# Editing an antibody against a Clostridium sigma subunit

A tyrosine stands among charged side chains on one helix of our target, the RNA polymerase subunit sigma from Clostridium. Its neighbourhood offers an antibody several kinds of chemistry: an aromatic ring, acids, bases and small polar groups.

The target sequence is: MRVSNEYKKIEAMLFNYKQTEVEIKNIELDIEEIKNEYRGVGTIYYGDKTSSTNKITSSVENEIEYKENKIYNLEILKRKKEIELQRIDNVLSILTEDEYRLIELRYFKKLQYKQIADRLCMNDIYIIDKKKKILNKLIPLMNLC

The starting binder is an antibody Fv: VH: QVQLQESGPGLVKPSETLSLTCTVSGFPAGLIFWHWVRQAPGKGLEWLGVIEPQRKTTYNTPFTSRLTISVDTSKNQFSLKLSSVTAADTAVYYCARQRRFSLAHWGQGTLVTVSS VL: EIVLTQSPDFQSVTPKEKVTITCRASQSVDDDLHWYQQKPDQSPKLLIKHATDSLSGIPSRFSGSGSGTDFTLTINSLEAEDAATYYCQQSYDSPWTFGQGTKLEIK

Structure prediction before any mutation:
């Protein structure tokens, strides 16, 4: 039997690990941007009080509620991505330092097999075989989550 | 969340063995790469060593003859023993968890003073 | 063993200014260089991993650059709470080593 769909999936998750980290950071920046804009809008209404403020107040309240819901949804999305990374980290924790370094070089630093072979002073065919054995060991642990 | 807390005696006599534990909560201690790092008062950080989940240890060169790092899975702890201590071993000792070849989580540290 | 040399050792800076701290390795460490912040009486805190990678929960004013032997930590628009000692650390080869530290004070 060839490489399974589960094998291809774990490879994709490992390759996308850094992208997921960047997505989390960008979500944090999006939240920060909304919070800063929120403060600026609120300042305008503090300085302009008139006898007919009910319409203005209702418009501000709707905008504030909209932005708060947007922040809440972004925080939920961020948490889902953090949990995904934590599950990967937990599974990788069973690896030896040598096995972990190989996964780091291949999937997180995205080096070519020849570069990994040079770095680790090993044959590149051996590295490919060792990586397959590592991923096959990890597959059952990913499916339990 | 993984939580780390160092503990041990605050005072150790010269020539004796310094013994510390790091208590781990939220994850099995035997499945984590654990590091010890120390910091003498007013000085920088010094890496002491690491223990892998397979119990292989690697120590910084000056400590290879004096340092032992171990794991007790029944207590969910890992420990440091440093023999033949002198005043130069007075420091704050930290345990830290490796993640992606960086020290992502640190304990609060515990001061050990070596004095007669 | 790989020696990391930081510059400067000490810097007194005004809030809102840009601060640059450098770390030079005695040999290439690729991007296995990490930055930590240690406030007085606190444990070190990871700020930047793998030379340039931002971390969740770290303010966007912190950024890292470099690869090989020359690395830089940048703090854009310094805040008062950034008063701390900053360390670089390499994990390219054993033993792992730290720079000597850079202490920042706020005027």
């Amino acid at each position: 039997m060839r490489v399974s769909n589960e094998y291809k999936k774990i490879e994709a998750m490992l390759f996308n690990y850094k992208q997921t980290e960047v997505e989390i950071k960008n979500i944090e920046l999006d939240i920060e941007e909304i919070k800063n804009e929120y403060r600026g809008v609120g300042t305008i209404y503090y300085g302009d009080k008139t006898s007919s403020t009910n319409k203005i107040t209702s418009s501000v309240e709707n905008e504030i509620e909209y932005k708060e819901n947007k922040i809440y949804n972004l925080e939920i999305l961020k948490r889902k991505k953090e949990i995904e990374l934590q599950r990967i980290d937990n599974v990788l924790s069973i690896l030896t330092e040598d096995e972990y370094r190989l996964i780091e070089l291949r999937y997180f630093k995205k080096l070519q097999y020849k570069q990994i072979a040079d770095r680790l002073c090993m044959n590149d065919i051996y590295i490919i075989d060792k990586k397959k054995k590592i991923l096959n060991k990890l597959i059952p642990l990913m499916n339990l989550c | 969340q993984v939580q780390l807390q160092e503990s041990g005696p605050g005072l150790v006599k010269p020539s004796e063995t310094l013994s510390l534990t790091c208590t781990v909560s939220g994850f099995p201690a035997g499945l984590i790469f654990w590091h010890w790092v120390r910091q003498a008062p007013g000085k920088g950080l010094e890496w002491l060593g690491v223990i892998e989940p397979q119990r292989k240890t690697t120590y910084n060169t000056p400590f290879t003859s004096r340092l032992t790092i171990s794991v007790d899975t029944s207590k969910n702890q890992f420990s440091l023993k440093l023999s033949s201590v002198t005043a130069a071993d007075t420091a704050v000792y930290y345990c830290a968890r490796q993640r992606r070849f960086s020290l992502a989580h640190w304990g609060q540290g515990t001061l050990v003073t070596v004095s007669s | 063993e790989i020696v990391l040399t930081q510059s400067p050792d000490f810097q007194s800076v005004t809030p809102k200014e840009k601060v640059t701290i450098t770390c030079r390795a005695s040999q290439s460490v690729d991007d296995d260089l990490h930055w930590y912040q240690q406030k007085p009486d606190q444990s070190p805190k990871l700020l930047i991993k793998h030379a340039t990678d931002s971390l969740s929960g770290i303010p966007s004013r912190f950024s890292g650059s470099g690869s090989g032997t020359d690395f830089t930590l940048t703090i854009n628009s310094l805040e008062a709470e950034d008063a701390a000692t900053y360390y670089c650390q390499q994990s390219y080869d054993s033993p792992w080593t730290f720079g000597q530290g850079t202490k920042l004070e706020i005027k």

Every structure and binding outcome here comes from computation, and none has been measured. Binder residues carry H: for the heavy chain or L: for the light chain, while target residues have no prefix. Numbering runs sequentially along each chain. Each candidate is built on, and compared with, the best design so far, called the working design.

## H:Arg97→Gln

H:Arg97 lies at the base of CDR-H3. The starting design cannot be placed reliably on the target, so its contacts are unknown.

The H:Arg97→Gln variant is likely to bind far more avidly than the start, and it becomes the working design. The glutamine has no lasting partner on the target, so direct contacts do not explain the gain.

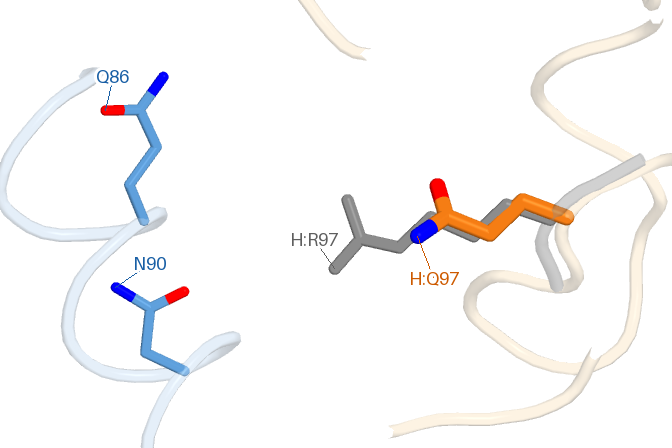
H:Arg97→Gln with Gln86 and Asn90, showing the old side chain in gray, the new one in orange and target residues in blue. The close-ups each come from a single predicted structure, whose polar contacts are dashed; the text follows the consensus of the predictions, so the two can differ.

## H:Ile32→Gly + L:Ser94→Lys

In CDR-H1, H:Ile32 rests against Ser93, and their backbones share a hydrogen bond. L:Ser94, in CDR-L3, makes no consistent contact.

With these edits, the complex is predicted to form more readily, and both are carried forward. Glycine keeps the backbone bond, while lysine forms a salt bridge with Glu97. Elsewhere, H:Phe27 meets Asn90 and H:Gln54 bonds to the Ile94 backbone, although H:Leu31 leaves Ile94 and L:Ser54 loses its hydrogen bonds to Lys25. The new charge pair, a resettled loop or both could account for the improvement.

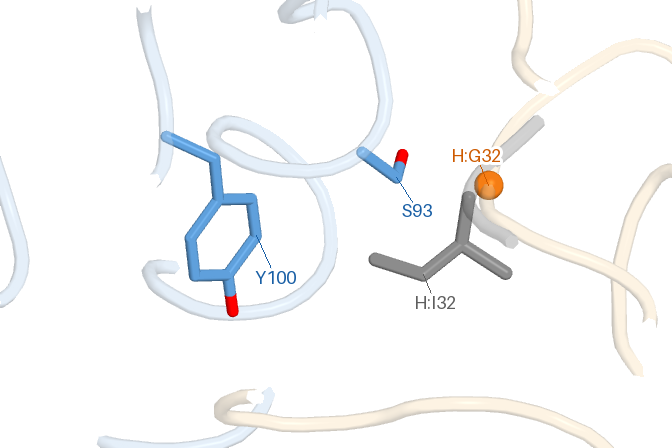
H:Ile32→Gly with Ser93 and Tyr100.

## H:Gly32→Ser + L:Thr52→Ser

H:Gly32 holds the backbone bond to Ser93, whereas L:Thr52 in CDR-L2 has no regular partner.

Under this pair, predicted affinity moves downward, so neither edit is kept. L:Ser52 is also unengaged, but H:Ser32 loses the backbone bond and only grazes Ser93, and neighbouring H:Phe33 leaves Tyr100. A shifted CDR-H1 is a plausible cause, though the edits are not tested separately.

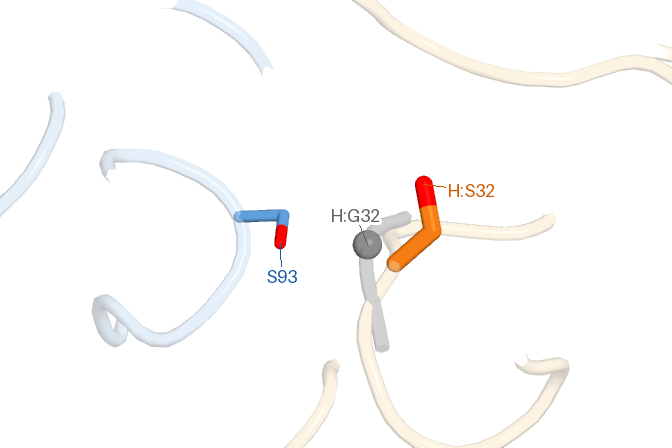
H:Gly32→Ser beside Ser93.

## H:Gln97→Arg

This edit restores the starting residue at a position where glutamine makes no sustained contact.

The variant is likely to bind about as well as the working design, which retains glutamine. Arginine finds no partner either. The large effect seen earlier at this position may therefore depend on the surrounding sequence, which has since changed.

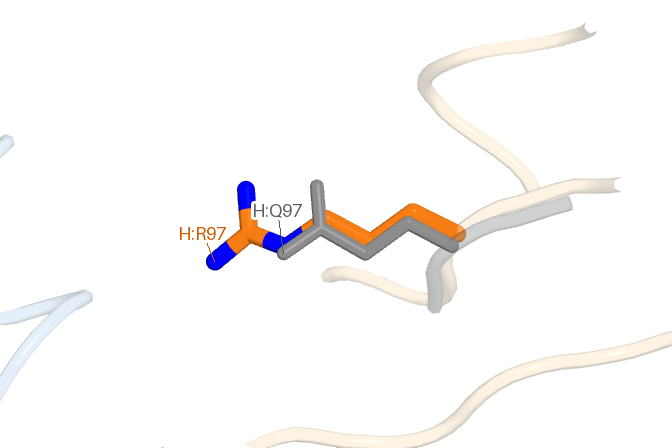
H:Gln97→Arg, with no target residue near enough to draw.

## H:Phe33→Ala

The ring of H:Phe33, in CDR-H1, lies against Thr96, Glu97 and Tyr100.

If the binder undergoes this edit, its complex is expected to form far less readily, so phenylalanine stays. Alanine merely brushes Ser93. The hydrogen bonds from H:Gly32 to Ser93 and from H:Glu52 to Glu97 disappear, and L:Asp31 and L:Asp32 end up near the similarly charged Glu104. The ring probably both covers target surface and positions its neighbours.

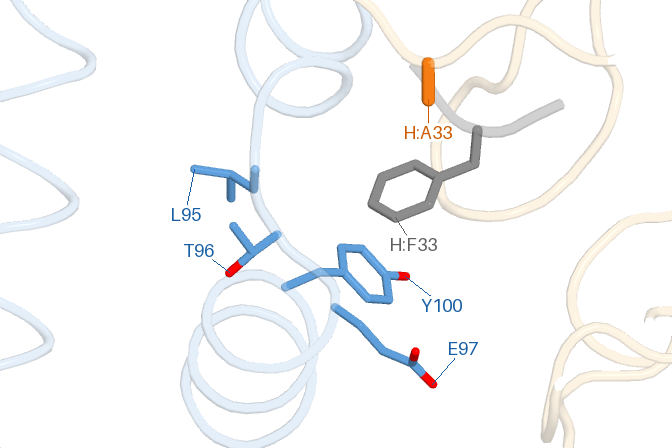
H:Phe33→Ala with Leu95, Thr96, Glu97 and Tyr100.

## L:Lys94→Arg

L:Lys94 forms a salt bridge with Glu97.

Under this edit, computed affinity moves sharply downward, and lysine is retained. Arginine preserves the bridge and also lies against Glu97, but H:Glu52 loses its packing there and H:Gly32 loses its bond to Ser93. The broader guanidinium group may displace the adjacent heavy-chain loops. Conserving a charge does not guarantee conserving the fit.

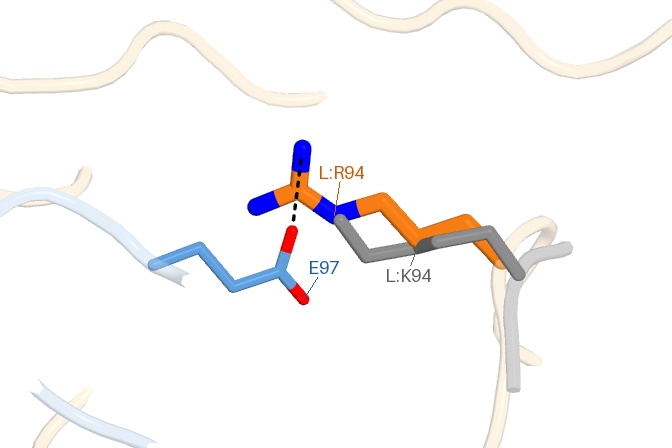
L:Lys94→Arg beside Glu97.

## L:Asp30→Gly + L:Leu55→Val

L:Asp30 in CDR-L1 pairs with the charge of Arg119, and the backbone of L:Leu55 in CDR-L2 hydrogen-bonds to Lys25.

This candidate is likely to bind about as well as the working design and is not adopted. Both interactions vanish, with valine only skimming Lys25. They may contribute little, as often happens when water can substitute for a polar partner.

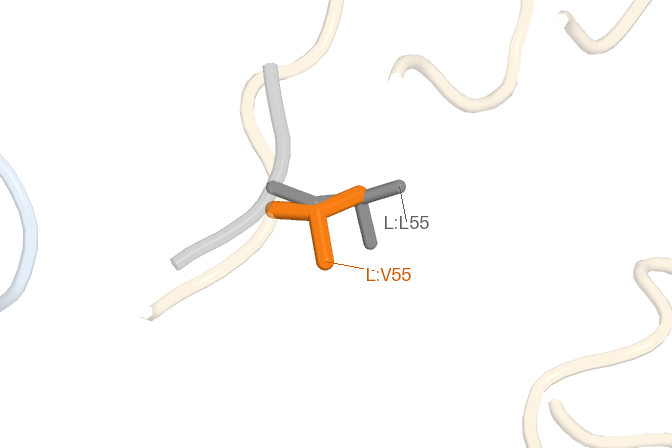
L:Leu55→Val, with no target residue within drawing range.

## H:Phe33→Ile

Here a branched aliphatic side chain replaces the ring that covers Thr96, Glu97 and Tyr100.

With isoleucine, the complex is predicted to form far less readily, and the edit is dropped. No dependable bound arrangement emerges, so there are no new contacts to inspect. Taken with alanine, this suggests that the position needs the ring's size or flat shape as well as its hydrophobicity.

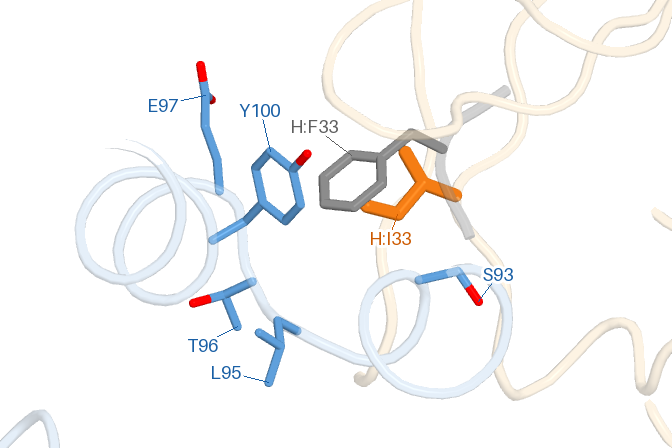
H:Phe33→Ile with Ser93, Thr96, Glu97 and Tyr100.

## H:Gln98→Met + H:Arg99→Ile

Both positions belong to CDR-H3. H:Gln98 has no stable contact, while H:Arg99 lies against Asp89 and forms a salt bridge with it.

Under these edits, modelled affinity moves upward, and both join the working design. Methionine reaches Tyr100, and isoleucine stays against Asp89 without the bridge. H:Leu31 regains Ile94 and H:Phe33 adds Ser93, though H:Arg100 loses its packing against Glu104. Methionine's flexible, sulfur-containing chain suits aromatic rings, so added packing may outweigh the lost charge pair. Neither edit can be credited alone.

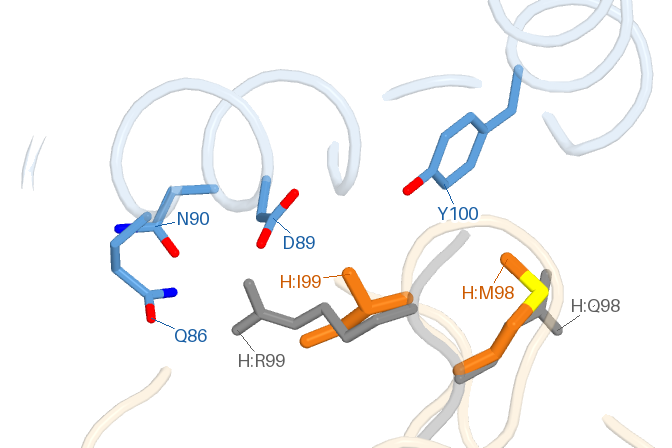
H:Gln98→Met + H:Arg99→Ile with Gln86, Asp89, Asn90 and Tyr100.

## H:Gly32→Lys + L:Lys94→Asn

The existing residues supply the backbone bond to Ser93 and the salt bridge to Glu97, respectively.

This variant is likely to bind far less avidly than the working design and is set aside. H:Lys32 bonds to Asn90 in place of Ser93, and L:Asn94 offers Glu97 only a neutral hydrogen bond. Glu97 also loses its contact with H:Phe101 and its backbone bond with H:Glu52. The new bonds apparently cannot repay this wider disruption, which either edit might cause.

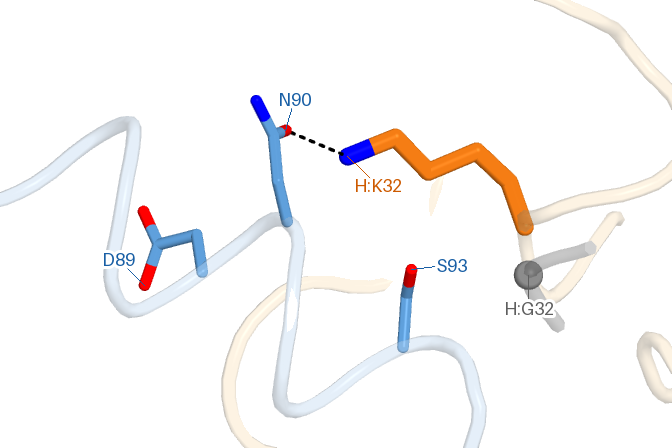
H:Gly32→Lys with Asp89, Asn90 and Ser93.

## H:Leu31→Ile + H:Phe101→Gly

H:Leu31 in CDR-H1 touches Ile94. H:Phe101 in CDR-H3 nestles among Glu97, Tyr100, Arg101 and Glu104.

If the binder takes both edits, its complex is expected to form far less readily, so neither is kept. The antibody no longer has a reliable placement. Losing the ring is the likelier cause, since glycine would leave a gap and loosen the loop, but the isoleucine may contribute.

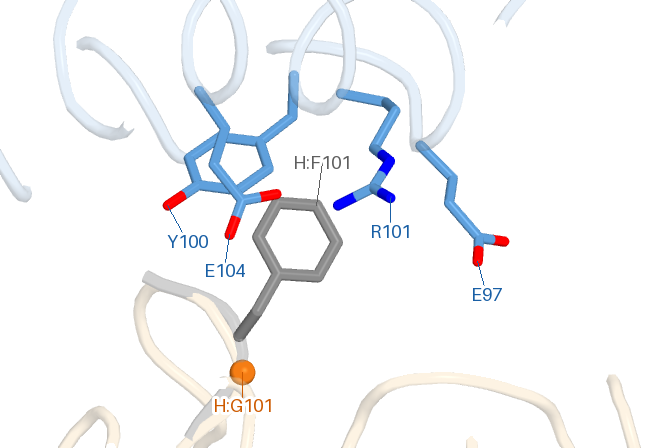
H:Phe101→Gly with Glu97, Tyr100, Arg101 and Glu104.

## L:Asp31→Thr + L:Asp53→Asn

L:Asp31 in CDR-L1 forms a salt bridge with Lys109. L:Asp53 in CDR-L2 forms one with Lys18 but also sits near the negative Glu21.

Under this pair, predicted affinity hardly moves, and the working design stands. Each new residue hydrogen-bonds to the same lysine as before, and L:Ser54 gains a bond to Lys25. These bonds, with less repulsion from Glu21, may offset the lost bridges.

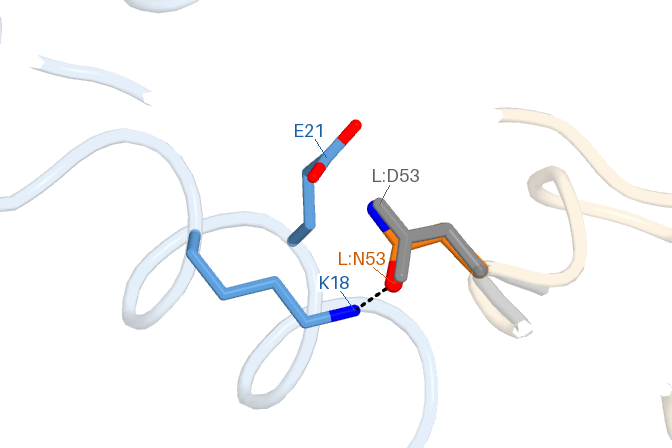
L:Asp53→Asn with Lys18 and Glu21.

## H:Gly32→Glu + L:Tyr92→Arg

H:Gly32 bonds to Ser93. In CDR-L3, L:Tyr92 lies against Arg119 and hydrogen-bonds to it through its own backbone.

The variant is likely to bind far less avidly than the working design and goes no further. Both hydrogen bonds are lost, and H:Leu31 and H:Pro53 part from Ile94. L:Arg92 still touches Arg119, now placing like charges together. Repulsion there and a displaced CDR-H1 are both reasonable explanations.

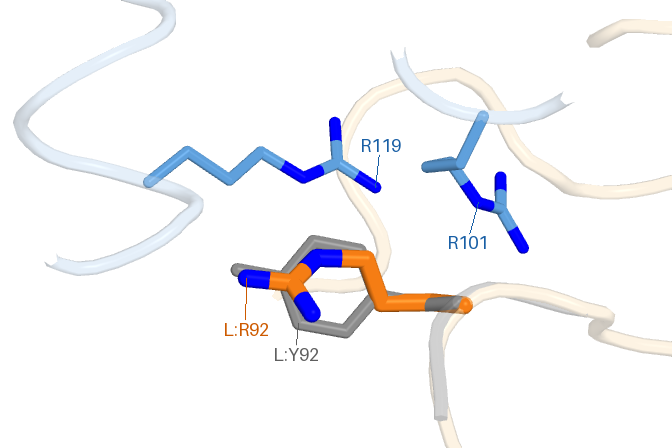
L:Tyr92→Arg with Arg101 and Arg119.

## H:Pro53→Trp + L:Ser54→Trp

H:Pro53 in CDR-H2 rests on Ile94, and L:Ser54 in CDR-L2 rests on Lys25.

With both tryptophans, the complex is predicted to form about as readily, and they are not carried forward. H:Trp53 bonds to the Ile94 backbone while H:Gln54 gives up its own bond there and its contact with Thr96. L:Trp54 stays against Lys25. The extra bulk seems to be accommodated through an even exchange of contacts.

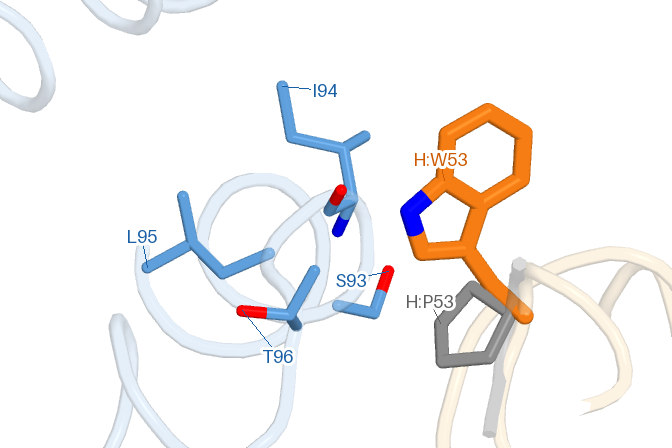
H:Pro53→Trp with Ser93, Ile94, Leu95 and Thr96.

## H:Glu52→Tyr + L:Ser56→Tyr

H:Glu52 in CDR-H2 touches Glu97 and bonds to its backbone, despite their like charges. L:Ser56 in CDR-L2 hydrogen-bonds to Glu28.

Under these edits, computed affinity moves downward, so both are discarded. H:Tyr52 still touches and bonds to Glu97, but the backbone bond is gone. L:Tyr56 trades Glu28 for packing against Ile24 and Glu82, and L:Leu55 loses its bond to Lys25. The original hydrogen bonds may together be worth more than the new packing and reduced repulsion.

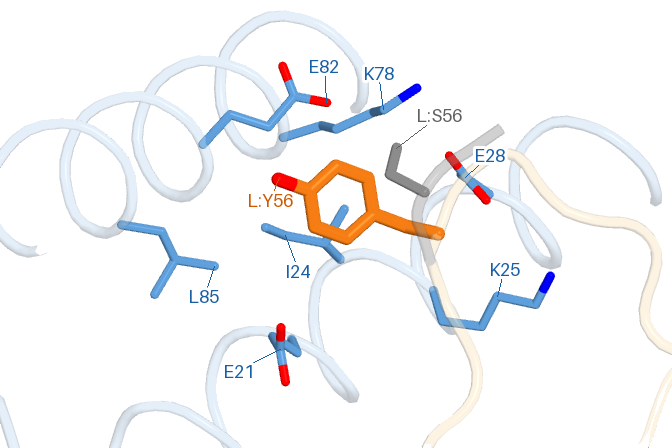
L:Ser56→Tyr with nearby residues including Ile24, Lys25, Glu28 and Glu82.

## H:Met98→Leu

H:Met98 lies against Tyr100.

The leucine variant is likely to bind far less avidly than the working design, so methionine remains. The modelled complex is too uncertain to yield contacts. Because the two side chains are similar in size and both hydrophobic, shape is the probable difference: unbranched methionine can reach and bend where leucine may not.

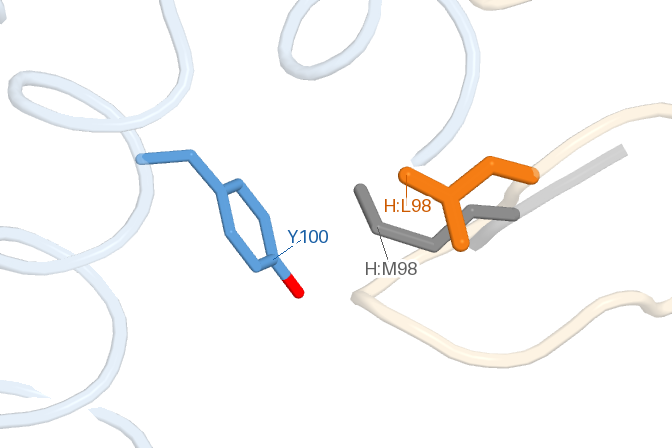
H:Met98→Leu beside Tyr100.

## H:Leu31→Gly + L:Asp31→Glu

H:Leu31 contacts Ile94, while L:Asp31 lies against Lys109 and pairs with its charge.

If the binder undergoes both edits, its complex is expected to form about as readily, leaving the working design unchanged. Glycine makes only glancing contact with Ser93, as does glutamate with Lys109. Both original interactions appear dispensable in this setting.

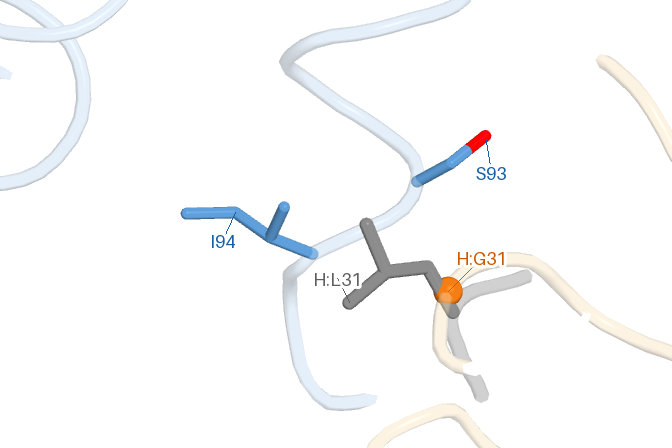
H:Leu31→Gly with Ser93 and Ile94.

## What this target wants from a binder

The best design in the series carries H:Ile32→Gly + H:Arg97→Gln + H:Gln98→Met + H:Arg99→Ile + L:Ser94→Lys. It is predicted to bind far better than the start, with a confidently modelled interface.

Its sequence is: VH: QVQLQESGPGLVKPSETLSLTCTVSGFPAGLGFWHWVRQAPGKGLEWLGVIEPQRKTTYNTPFTSRLTISVDTSKNQFSLKLSSVTAADTAVYYCAQMIRFSLAHWGQGTLVTVSS VL: EIVLTQSPDFQSVTPKEKVTITCRASQSVDDDLHWYQQKPDQSPKLLIKHATDSLSGIPSRFSGSGSGTDFTLTINSLEAEDAATYYCQQSYDKPWTFGQGTKLEIK

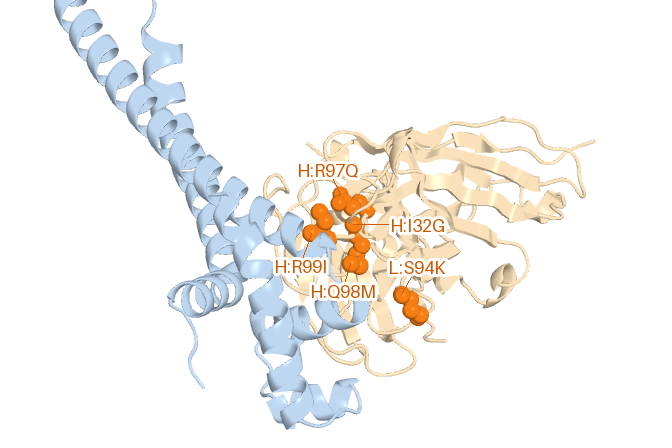
The whole final complex, with the target in pale blue, the binder in pale orange and side chains that differ from the start as orange spheres.

The predictions favor closely fitted hydrophobic side chains around Tyr100. Single edits support phenylalanine at H:33 and methionine at H:98, while a paired edit points to phenylalanine at H:101. Avoid shrinking the rings or substituting branched side chains at H:33 and H:98.

Beside this core, they favor lysine at L:94 facing Glu97, where even arginine fares far worse. They also favor keeping the backbone bond from H:32 to Ser93. Glycine and the original isoleucine both make it, whereas the candidates with serine, lysine or glutamate, each carrying another edit, lose it and rank lower. Paired edits likewise suggest preserving the H:Glu52 bond to the Glu97 backbone and keeping positive charge at L:92 away from Arg119.

The final model also has salt bridges from H:Arg100 to Glu21 and Glu104, and from L:Asp32 to Arg101, Lys109 and Arg119, although no candidate edits these positions. There is more freedom at H:31, H:53, L:30, L:31 and L:53 to L:55, where several paired edits leave predicted binding about level. The predictions favor confining variation to such positions while preserving the fit against Ser93, Glu97 and Tyr100.